Q: A helix-borne proline of the target, a DUF1330 domain-containing protein, sits against three heavy-chain side chains of this antibody Fv. What surrounds it?

The target sequence is: MSSILPNDEALRALASNPDESIVVMLNLLKFRGEEGAQAYGRYMKNVSKILEARGARVVYSGKATELLVGDETWDAIILVEYPSRKVFLEMINSPEYQKAHVDREQGLERTVLYAMSSMGEGERFSK

The starting Fv is: VH: DVQLQESGPSLVKPSQTLSLTCSVTGDSIFFTLWSWIRKFPGNRLEYMGYVAYDGSTEYNPSLKSRISITRDTSKNQYYLDLNSVTTEDTATYYCANYPLRYWGQGTLVTVSA VL: DIVLTQSPATLSVTPGNSVSLSCRASQSIYSKLHWYQQKSHESPRLLIKYASILESGIPSRFSGSGSGTDFTLSINSVETEDFGMYFCQQLGDWPLTFGGGTKLEIK

Co-folded model of the target and the binder:
């Protein structure tokens, strides 16, 4: 509920997934006020270098404005594309990421991090 | 929740290698920098260094030629080796996660002839 | 290395009174400072993270303030279980460093 970090079970599930294709990480972000937003900005500045070095990229970022349906408020969303789940796992286990992560922990009141498989043209939600 | 537990000898002779083990339960050593810290008599704390899950390390410059931190991911353990100890290495040794939220209980190591 | 200077070295207080402990950094560390409590024969316990964020499970009588170089840990209405050592720790630069500590003792 208040966890900012993925637990061991979730990380092992990600690691054991045999899908070696591109993965998109959905980040829903709620900042610790303005100071938190600034901390998250420092994190993203440092992490962008780490992402580039590993072939990953931010494919979308946006500020939340009007909540049209639902009860949960968020401040922002970021979608980050990784070449594979393995690349993501190697990144989060690296010292450079772990040092940058201090600013992420300071910045976020709460978050959702979800691994997503991109749908191809014509692919359906139902099977 | 994470629990960390130090183990190893409580007495080491000068010039020998101090070797300690940290056993981690609750979470794996995956997704953090697994750290060693020591507290000298007189309450001075020193961050010694870490090992990451990928095996990479970084050591306090004050110790870099004498220190080795390694890990065994299959046992969920990581290790401290401090070479060529002197009585000045007498301290309570702690293992902890980065950036030092969870600490082991600590183990006193005395370096004495 | 970033040097953290804690003051006072010892602080004597009667339970029920409030105290403030100081930590000063040798250079700006923004808000990258943690506060720990350590009682005799125990490991350090994280109280305040990032200068002002109360750690889960820590009583609300503890609070932190400051940024840059000057930081304060405040304990409102000290209780008997609060006596012990208090350390600040910085995350602004490698290696991580600690202050020399403040001993909080019963008057």
């Amino acid at each position: 509920m208040s966890s900012i970090l993925p637990n061991d079970e979730a990380l092992r599930a990600l690691a054991s997934n045999p899908d070696e294709s591109i993965v998109v990480m959905l980040n829903l972000l709620k900042f610790r006020g303005e100071e938190g937003a600034q901390a998250y900005g420092r994190y993203m500045k440092n992490v962008s270098k780490i992402l580039e070095a590993r072939g990953a990229r931010v494919v979308y970022s946006g500020k939340a404005t009007e909540l049209l349906v639902g009860d949960e408020t968020w401040d922002a969303i970021i979608l980050v594309e990784y070449p594979s789940r393995k690349v993501f796992l190697e990144m989060i286990n690296s010292p450079e990421y772990q040092k940058a992560h201090v600013d992420r922990e300071q910045g976020l009141e709460r978050t959702v991090l979800y691994a997503m498989s991109s749908m191809g043209e014509g692919e359906r939600f139902s099977k | 929740d994470v629990q960390l537990q130090e183990s190893g000898p409580s007495l080491v002779k000068p010039s020998q290698t101090l070797s300690l083990t940290c056993s981690v339960t609750g979470d794996s050593i995956f997704f953090t920098l697994w750290s060693w810290i020591r507290k000298f008599p007189g309450n001075r704390l020193e961050y010694m260094g870490y090992v990451a899950y990928d095996g990479s390390t970084e050591y306090n410059p004050s110790l870099k030629s004498r220190i080795s931190i390694t890990r065994d991911t299959s046992k969920n353990q990581y290790y401290l080796d401090l070479n060529s100890v002197t009585t000045e290495d007498t301290a309570t040794y702690y293992c902890a996660n980065y950036p030092l939220r969870y600490w082991g209980q600590g183990t006193l190591v005395t370096v004495s002839a | 290395d970033i040097v953290l200077t804690q003051s006072p070295a010892t602080l004597s207080v009667t339970p029920g009174n409030s105290v403030s402990l100081s930590c000063r950094a040798s250079q700006s560390i923004y808000s990258k400072l943690h506060w720990y409590q350590q009682k005799s024969h125990e490991s350090p316990r994280l109280l305040i993270k990032y200068a002002s964020i109360l750690e889960s499970g820590i009583p609300s009588r503890f609070s932190g303030s400051g940024s840059g170089t000057d930081f304060t840990l405040s304990i409102n209405s000290v209780e008997t279980e609060d006596f012990g050592m208090y350390f600040c720790q910085q995350l602004g630069d490698w290696p991580l460093t600690f202050g020399g500590g403040t001993k909080l003792e019963i008057k």

A: That is target P95, covered by heavy-chain L33, Y50 and A52. Heavy-chain CDR-H1 reaches the target's N-terminal stretch, while light-chain Y50 lies on target V102, E105 and Q106. Numbering runs sequentially along each chain, not by an antibody scheme. However believable they seem, all the structures and binding effects here are computed, not measured.

Q: What does heavy-chain Y53I+D54Y+S56E+Y98F do? The first tyrosine rests on target N93 and the second on K99 and V102, while the aspartate and serine skim the P95 region.

A: It is predicted to destabilize the complex severely, so the starting design remains the parent. No reliable pose emerges to show which edit is responsible.

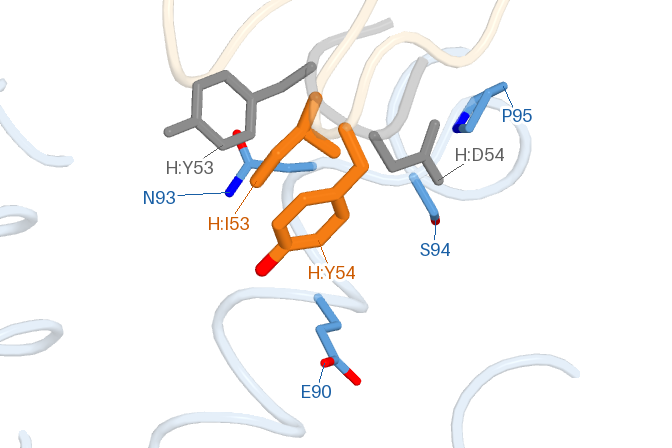
Heavy-chain Y53I+D54Y near target N93, S94 and P95, with old side chains gray, new ones orange and target residues blue. Only one of the repeated predictions is pictured each time, with dashes for its possible hydrogen bonds; the discussion ignores those that don't recur across predictions.

Q: And heavy-chain L33T alone? The leucine lies against target P95 and Q98.

A: That single edit is predicted to destabilize the complex greatly. The new contacts are uncertain, but a shorter, more polar threonine probably cannot cover the proline ring as leucine does.

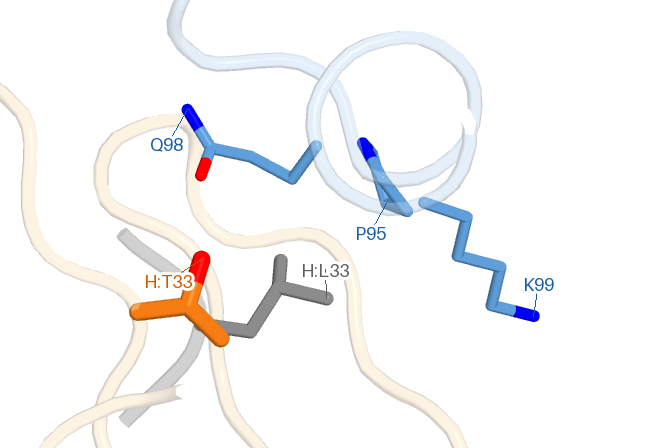
Heavy-chain L33T beside target P95, Q98 and K99.

Q: How about heavy-chain Y53H+P99E with light-chain S31L? The tyrosine touches target N93, the proline meets V102, and the serine hydrogen-bonds to E35.

A: A large destabilization is predicted, with no dependable pose. Putting a charge beside a valine and removing a hydrogen bond could both hurt, though neither is isolated.

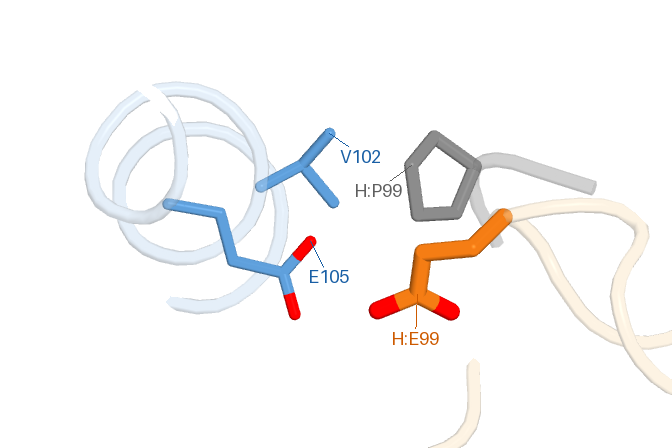
Heavy-chain P99E near target V102 and E105.

Q: What about heavy-chain T32I+Y50E+A52M+Y53R? In that order, the old residues graze target Q98, cover P95 and K99, touch P95, and rest on N93.

A: The modelled complex is far less stable, and its geometry is unclear. Two of the edits disturb the cover over target P95, a possible cause.

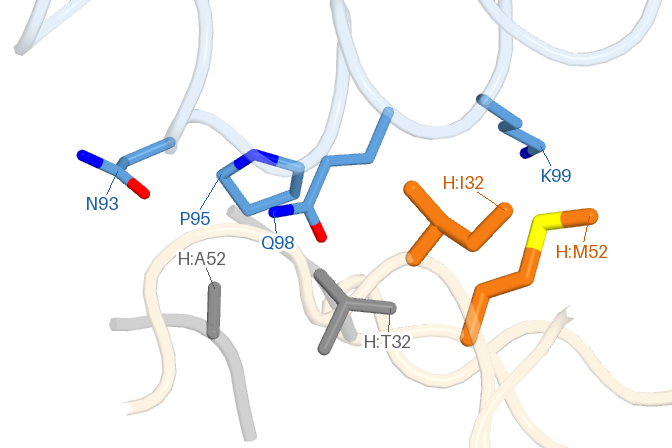
Heavy-chain T32I+A52M around target N93, P95 and Q98.

Q: Take heavy-chain T32N+D54Y with light-chain Y50F. The threonine and aspartate only brush the target; the tyrosine covers target V102, E105 and Q106 and hydrogen-bonds to E105.

A: This variant is predicted to destabilize the complex sharply and gives no trustworthy pose. Phenylalanine lacks the hydrogen-bonding hydroxyl, but the heavy-chain edits may matter too.

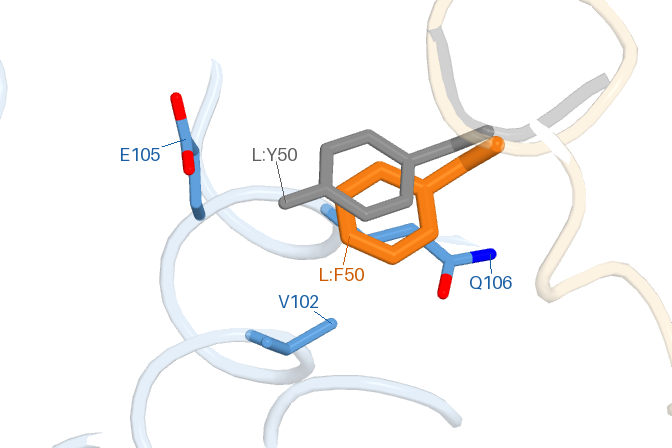
Light-chain Y50F against target V102, E105 and Q106.

Q: What happens with heavy-chain S28Y? The serine's backbone hydrogen-bonds to target D8.

A: It is predicted to stabilize the complex, and this variant becomes the parent. The tyrosine keeps that bond and lies along target S3, L5, P6 and N7. Heavy-chain D27 and I29 gain hydrogen bonds to target D8, although heavy-chain F30 and F31 lose some packing. The ring probably gives the target's N-terminal loop a surface that serine is too small to offer.

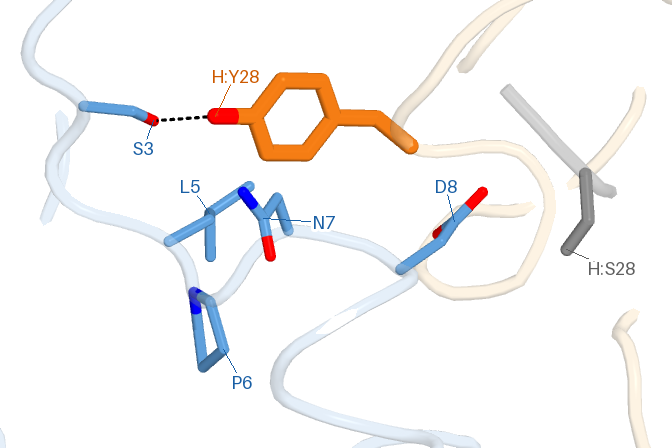
Heavy-chain S28Y alongside target S3, L5, P6, N7 and D8.

Q: And heavy-chain Y28L+Y50L+S56E with light-chain S52W? The heavy-chain residues touch that loop and the target's P95 patch; the light-chain serine has no lasting contact.

A: Predicted stability falls far below the parent's. No pose is reliable, but losing aromatic rings from two separate patches is a plausible cost.

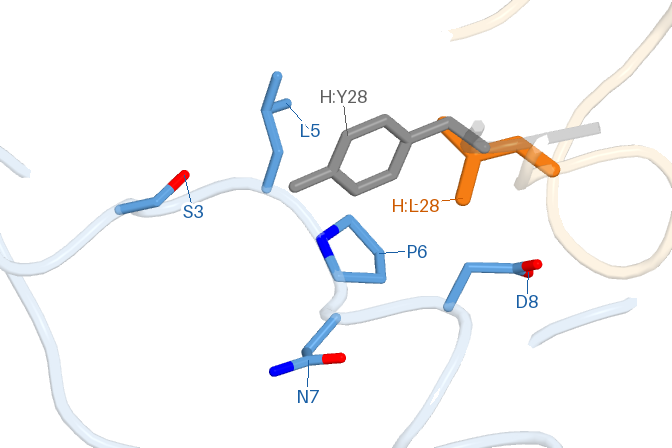
Heavy-chain Y28L alongside target S3, L5, P6, N7 and D8.

Q: Light-chain I53 leans on target R32. What does I53E do there?

A: The edit is predicted to destabilize the complex. Glutamate does form a salt bridge with target R32, but hydrogen bonds to the target backbone at D8 and V102 disappear elsewhere. The ion pair may not repay the cost of stripping water from two charges.

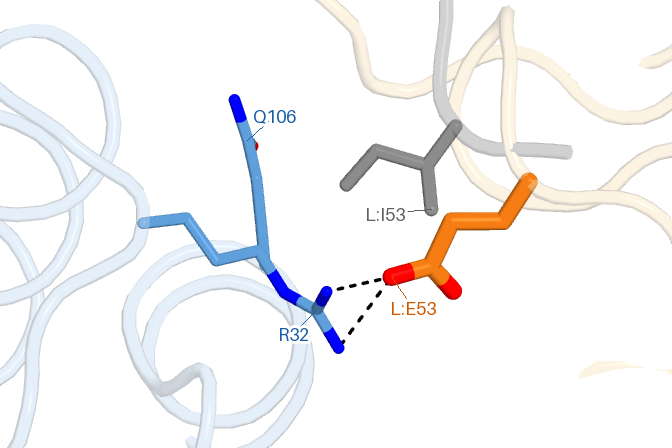
Light-chain I53E near target R32 and Q106.

Q: How does heavy-chain Y53L+Y98F+R101Y fare? The tyrosines touch target N93 and K99 respectively, and the arginine has no consistent partner.

A: Together the edits are predicted to stabilize the complex, and all carry forward. Leucine stays on target N93, phenylalanine touches K99 and V102, and the new tyrosine packs against E105 and hydrogen-bonds to it. The pose shifts, pairing heavy-chain D27 with target R12 while heavy-chain Y28 loses some loop contacts. The added hold on target E105 may explain the gain, but no edit is isolated.

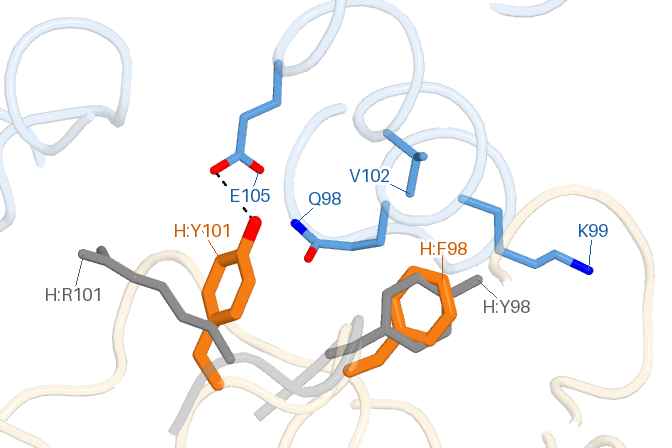
Heavy-chain Y98F+R101Y by target K99, V102 and E105.

Q: What of heavy-chain D27E+T32L+L33Y? The aspartate pairs with target R12 near D8, the threonine hydrogen-bonds to the N93 backbone, and the leucine covers P95 and Q98.

A: They are predicted to destabilize the complex heavily, leaving no credible pose. Tyrosine may be too bulky over target P95, though the other edits could contribute.

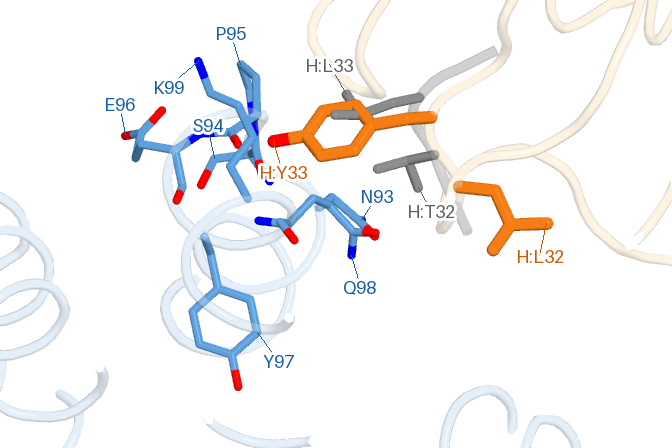
Heavy-chain T32L+L33Y beside target N93, P95 and Q98.

Q: And heavy-chain S56R+F98L with light-chain Y30S? The serine grazes target P95, the phenylalanine meets K99 and V102, and the tyrosine rests on R42.

A: A much less stable complex is expected, with its contacts unresolved. Replacing two rings with smaller side chains presumably sacrifices packing.

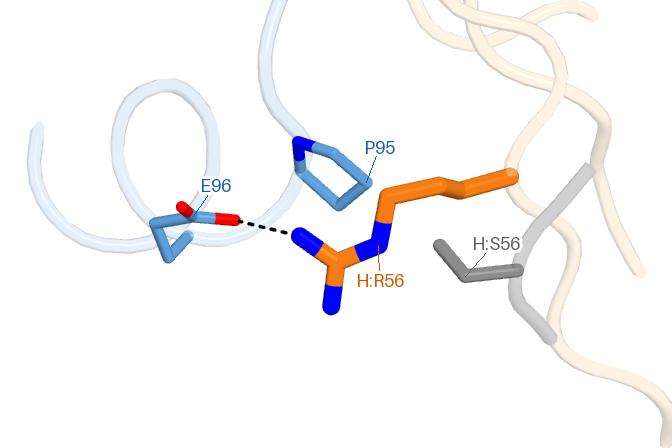
Heavy-chain S56R near target P95 and E96.

Q: Consider heavy-chain I29L+L33P with light-chain Y30F+K49R. The isoleucine touches target D8, L11 and R12, the leucine P95 and Q98, and the tyrosine R42; the lysine pairs with E105.

A: The prediction is strong destabilization, without a settled pose. Proline is a reasonable suspect, since it constrains the backbone and removes the leucine from target P95, but it is not tested alone.

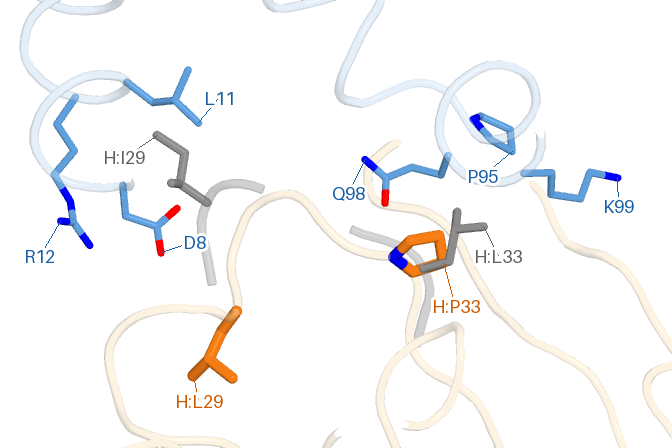
Heavy-chain I29L+L33P with target D8, L11, R12, P95 and Q98.

Q: What about heavy-chain T32R by itself? The threonine sits against target N93 and hydrogen-bonds to its backbone.

A: It is predicted to destabilize the complex. Arginine hardly reaches target N93, and heavy-chain F30 loses its backbone hydrogen bond to target Q98. A short hydroxyl-bearing side chain seems to fit this spot better than a long charged one.

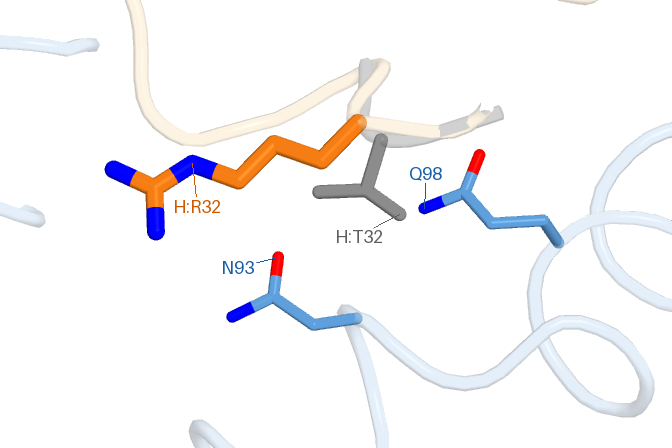
Heavy-chain T32R beside target N93 and Q98.

Q: And heavy-chain I29L+E58D with light-chain S31G+K49I? The isoleucine touches target D8, L11 and R12, the glutamate pairs with K99, the serine hydrogen-bonds to E35, and the lysine pairs with E105.

A: This set is predicted to stabilize the complex and gives the new parent. Leucine touches target D8 and R12, its backbone hydrogen-bonding to D8, and aspartate keeps the K99 salt bridge. Glycine merely brushes target Q106, and the new isoleucine meets M1. Heavy-chain Y50 gains a hydrogen bond to target K99, while heavy-chain D27 trades its salt bridge for a bond to the target D8 backbone. These gains may outweigh the lost polar contacts, but the credit belongs to the whole set.

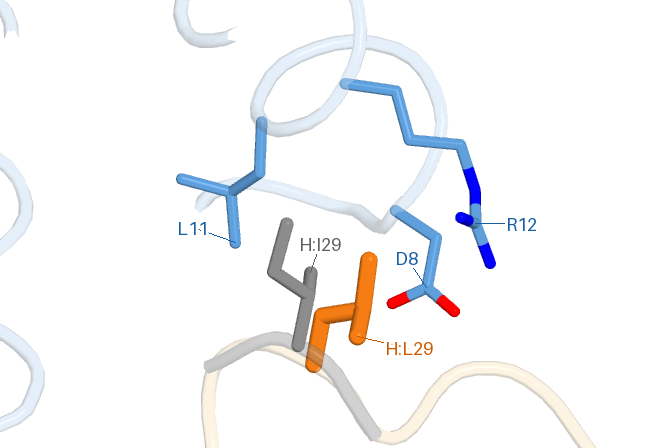
Heavy-chain I29L near target D8, L11 and R12.

Q: Heavy-chain F30 now touches target L5, P6 and H101, and its backbone hydrogen-bonds to Q98. What does F30L do?

A: A more stable complex is predicted, so the edit is kept. Leucine lies against target D8 and L11, with a backbone hydrogen bond to D8. Heavy-chain Y28 gains contacts with target S2 and L5, although heavy-chain L29 loses packing and heavy-chain T32 loses its bond to target N93. The smaller side chain probably lets the loop resettle along the target's N-terminus.

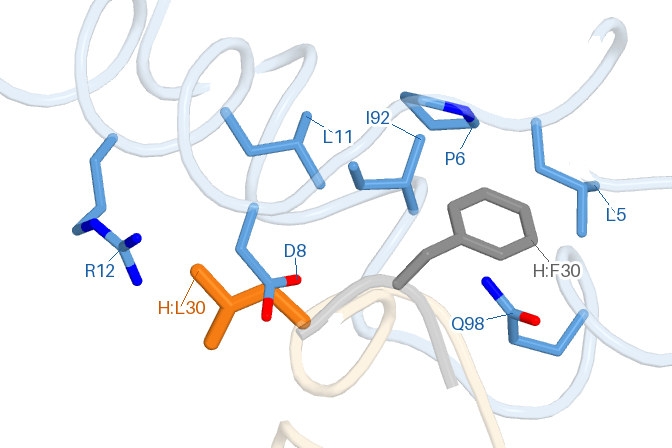
Heavy-chain F30L among target L5, P6, D8, L11 and Q98.

Q: How about heavy-chain G26N+Y28A+P99F with light-chain Y50S? The glycine grazes target D8, the heavy-chain tyrosine lines the N-terminal loop, the proline touches V102, and the light-chain tyrosine covers V102, E105 and Q106.

A: This variant is predicted to destabilize the complex greatly. In a shifted pose, phenylalanine reaches target Q98, H101 and V102, but asparagine and alanine hold nothing steadily, serine only skims its patch, and hydrogen bonds to target D8 are lost. Removing both tyrosines likely costs more than the new ring returns.

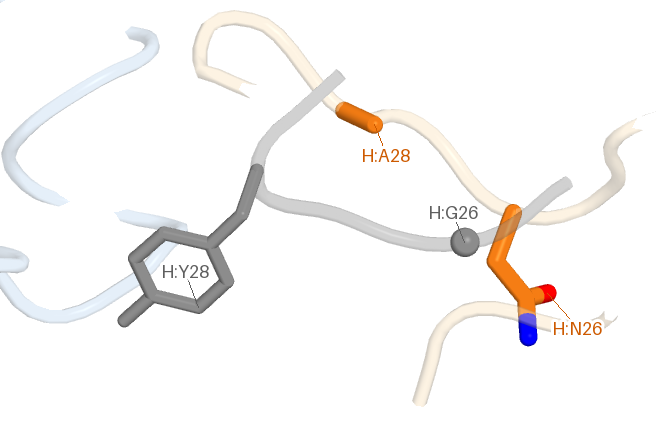
Heavy-chain G26N+Y28A, with no target residue close enough to be drawn.

Q: Which design comes out best overall?

A: The one carrying heavy-chain S28Y+I29L+F30L+Y53L+E58D+Y98F+R101Y and light-chain S31G+K49I, whose complex is predicted to be far more stable than the starting one.

Its sequence is: VH: DVQLQESGPSLVKPSQTLSLTCSVTGDYLLFTLWSWIRKFPGNRLEYMGYVALDGSTDYNPSLKSRISITRDTSKNQYYLDLNSVTTEDTATYYCANFPLYYWGQGTLVTVSA VL: DIVLTQSPATLSVTPGNSVSLSCRASQSIYGKLHWYQQKSHESPRLLIIYASILESGIPSRFSGSGSGTDFTLSINSVETEDFGMYFCQQLGDWPLTFGGGTKLEIK

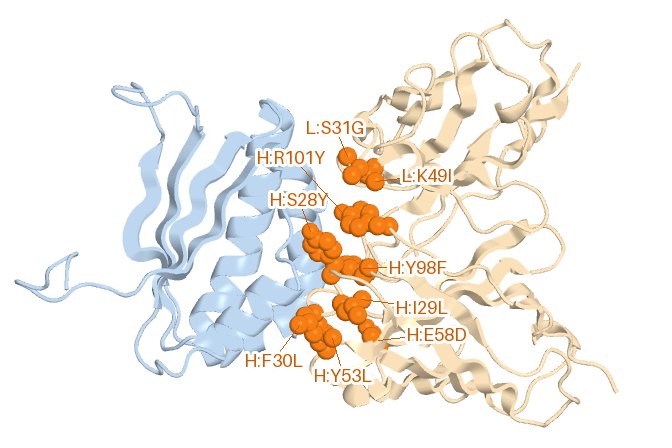
The whole final complex, with the target pale blue, the binder pale orange and side chains that differ from the start as orange spheres.

Q: So what does this target want from a binder?

A: Along the target's N-terminal stretch, the predictions favor tyrosine at heavy-chain 28 and leucine at heavy-chain 30, each supported by a single edit. Their loop offers backbone hydrogen bonds to target D8, and heavy-chain F31 spans the gap between target P6 and Q98. Over target P95 they favor leucine at heavy-chain 33, accompanied by heavy-chain Y50 and a small heavy-chain A52.

With less direct support, they favor aromatic rings around target V102 and E105, from heavy-chain F98 and Y101 and light-chain Y50. The best model also pairs an acid at heavy-chain 58 with target K99, and light-chain K32 with target D103.

They disfavor threonine at heavy-chain 33, arginine at heavy-chain 32, and glutamate at light-chain 53 despite its salt bridge. Variants that swap several contacting rings for small or aliphatic side chains are also predicted to fare poorly.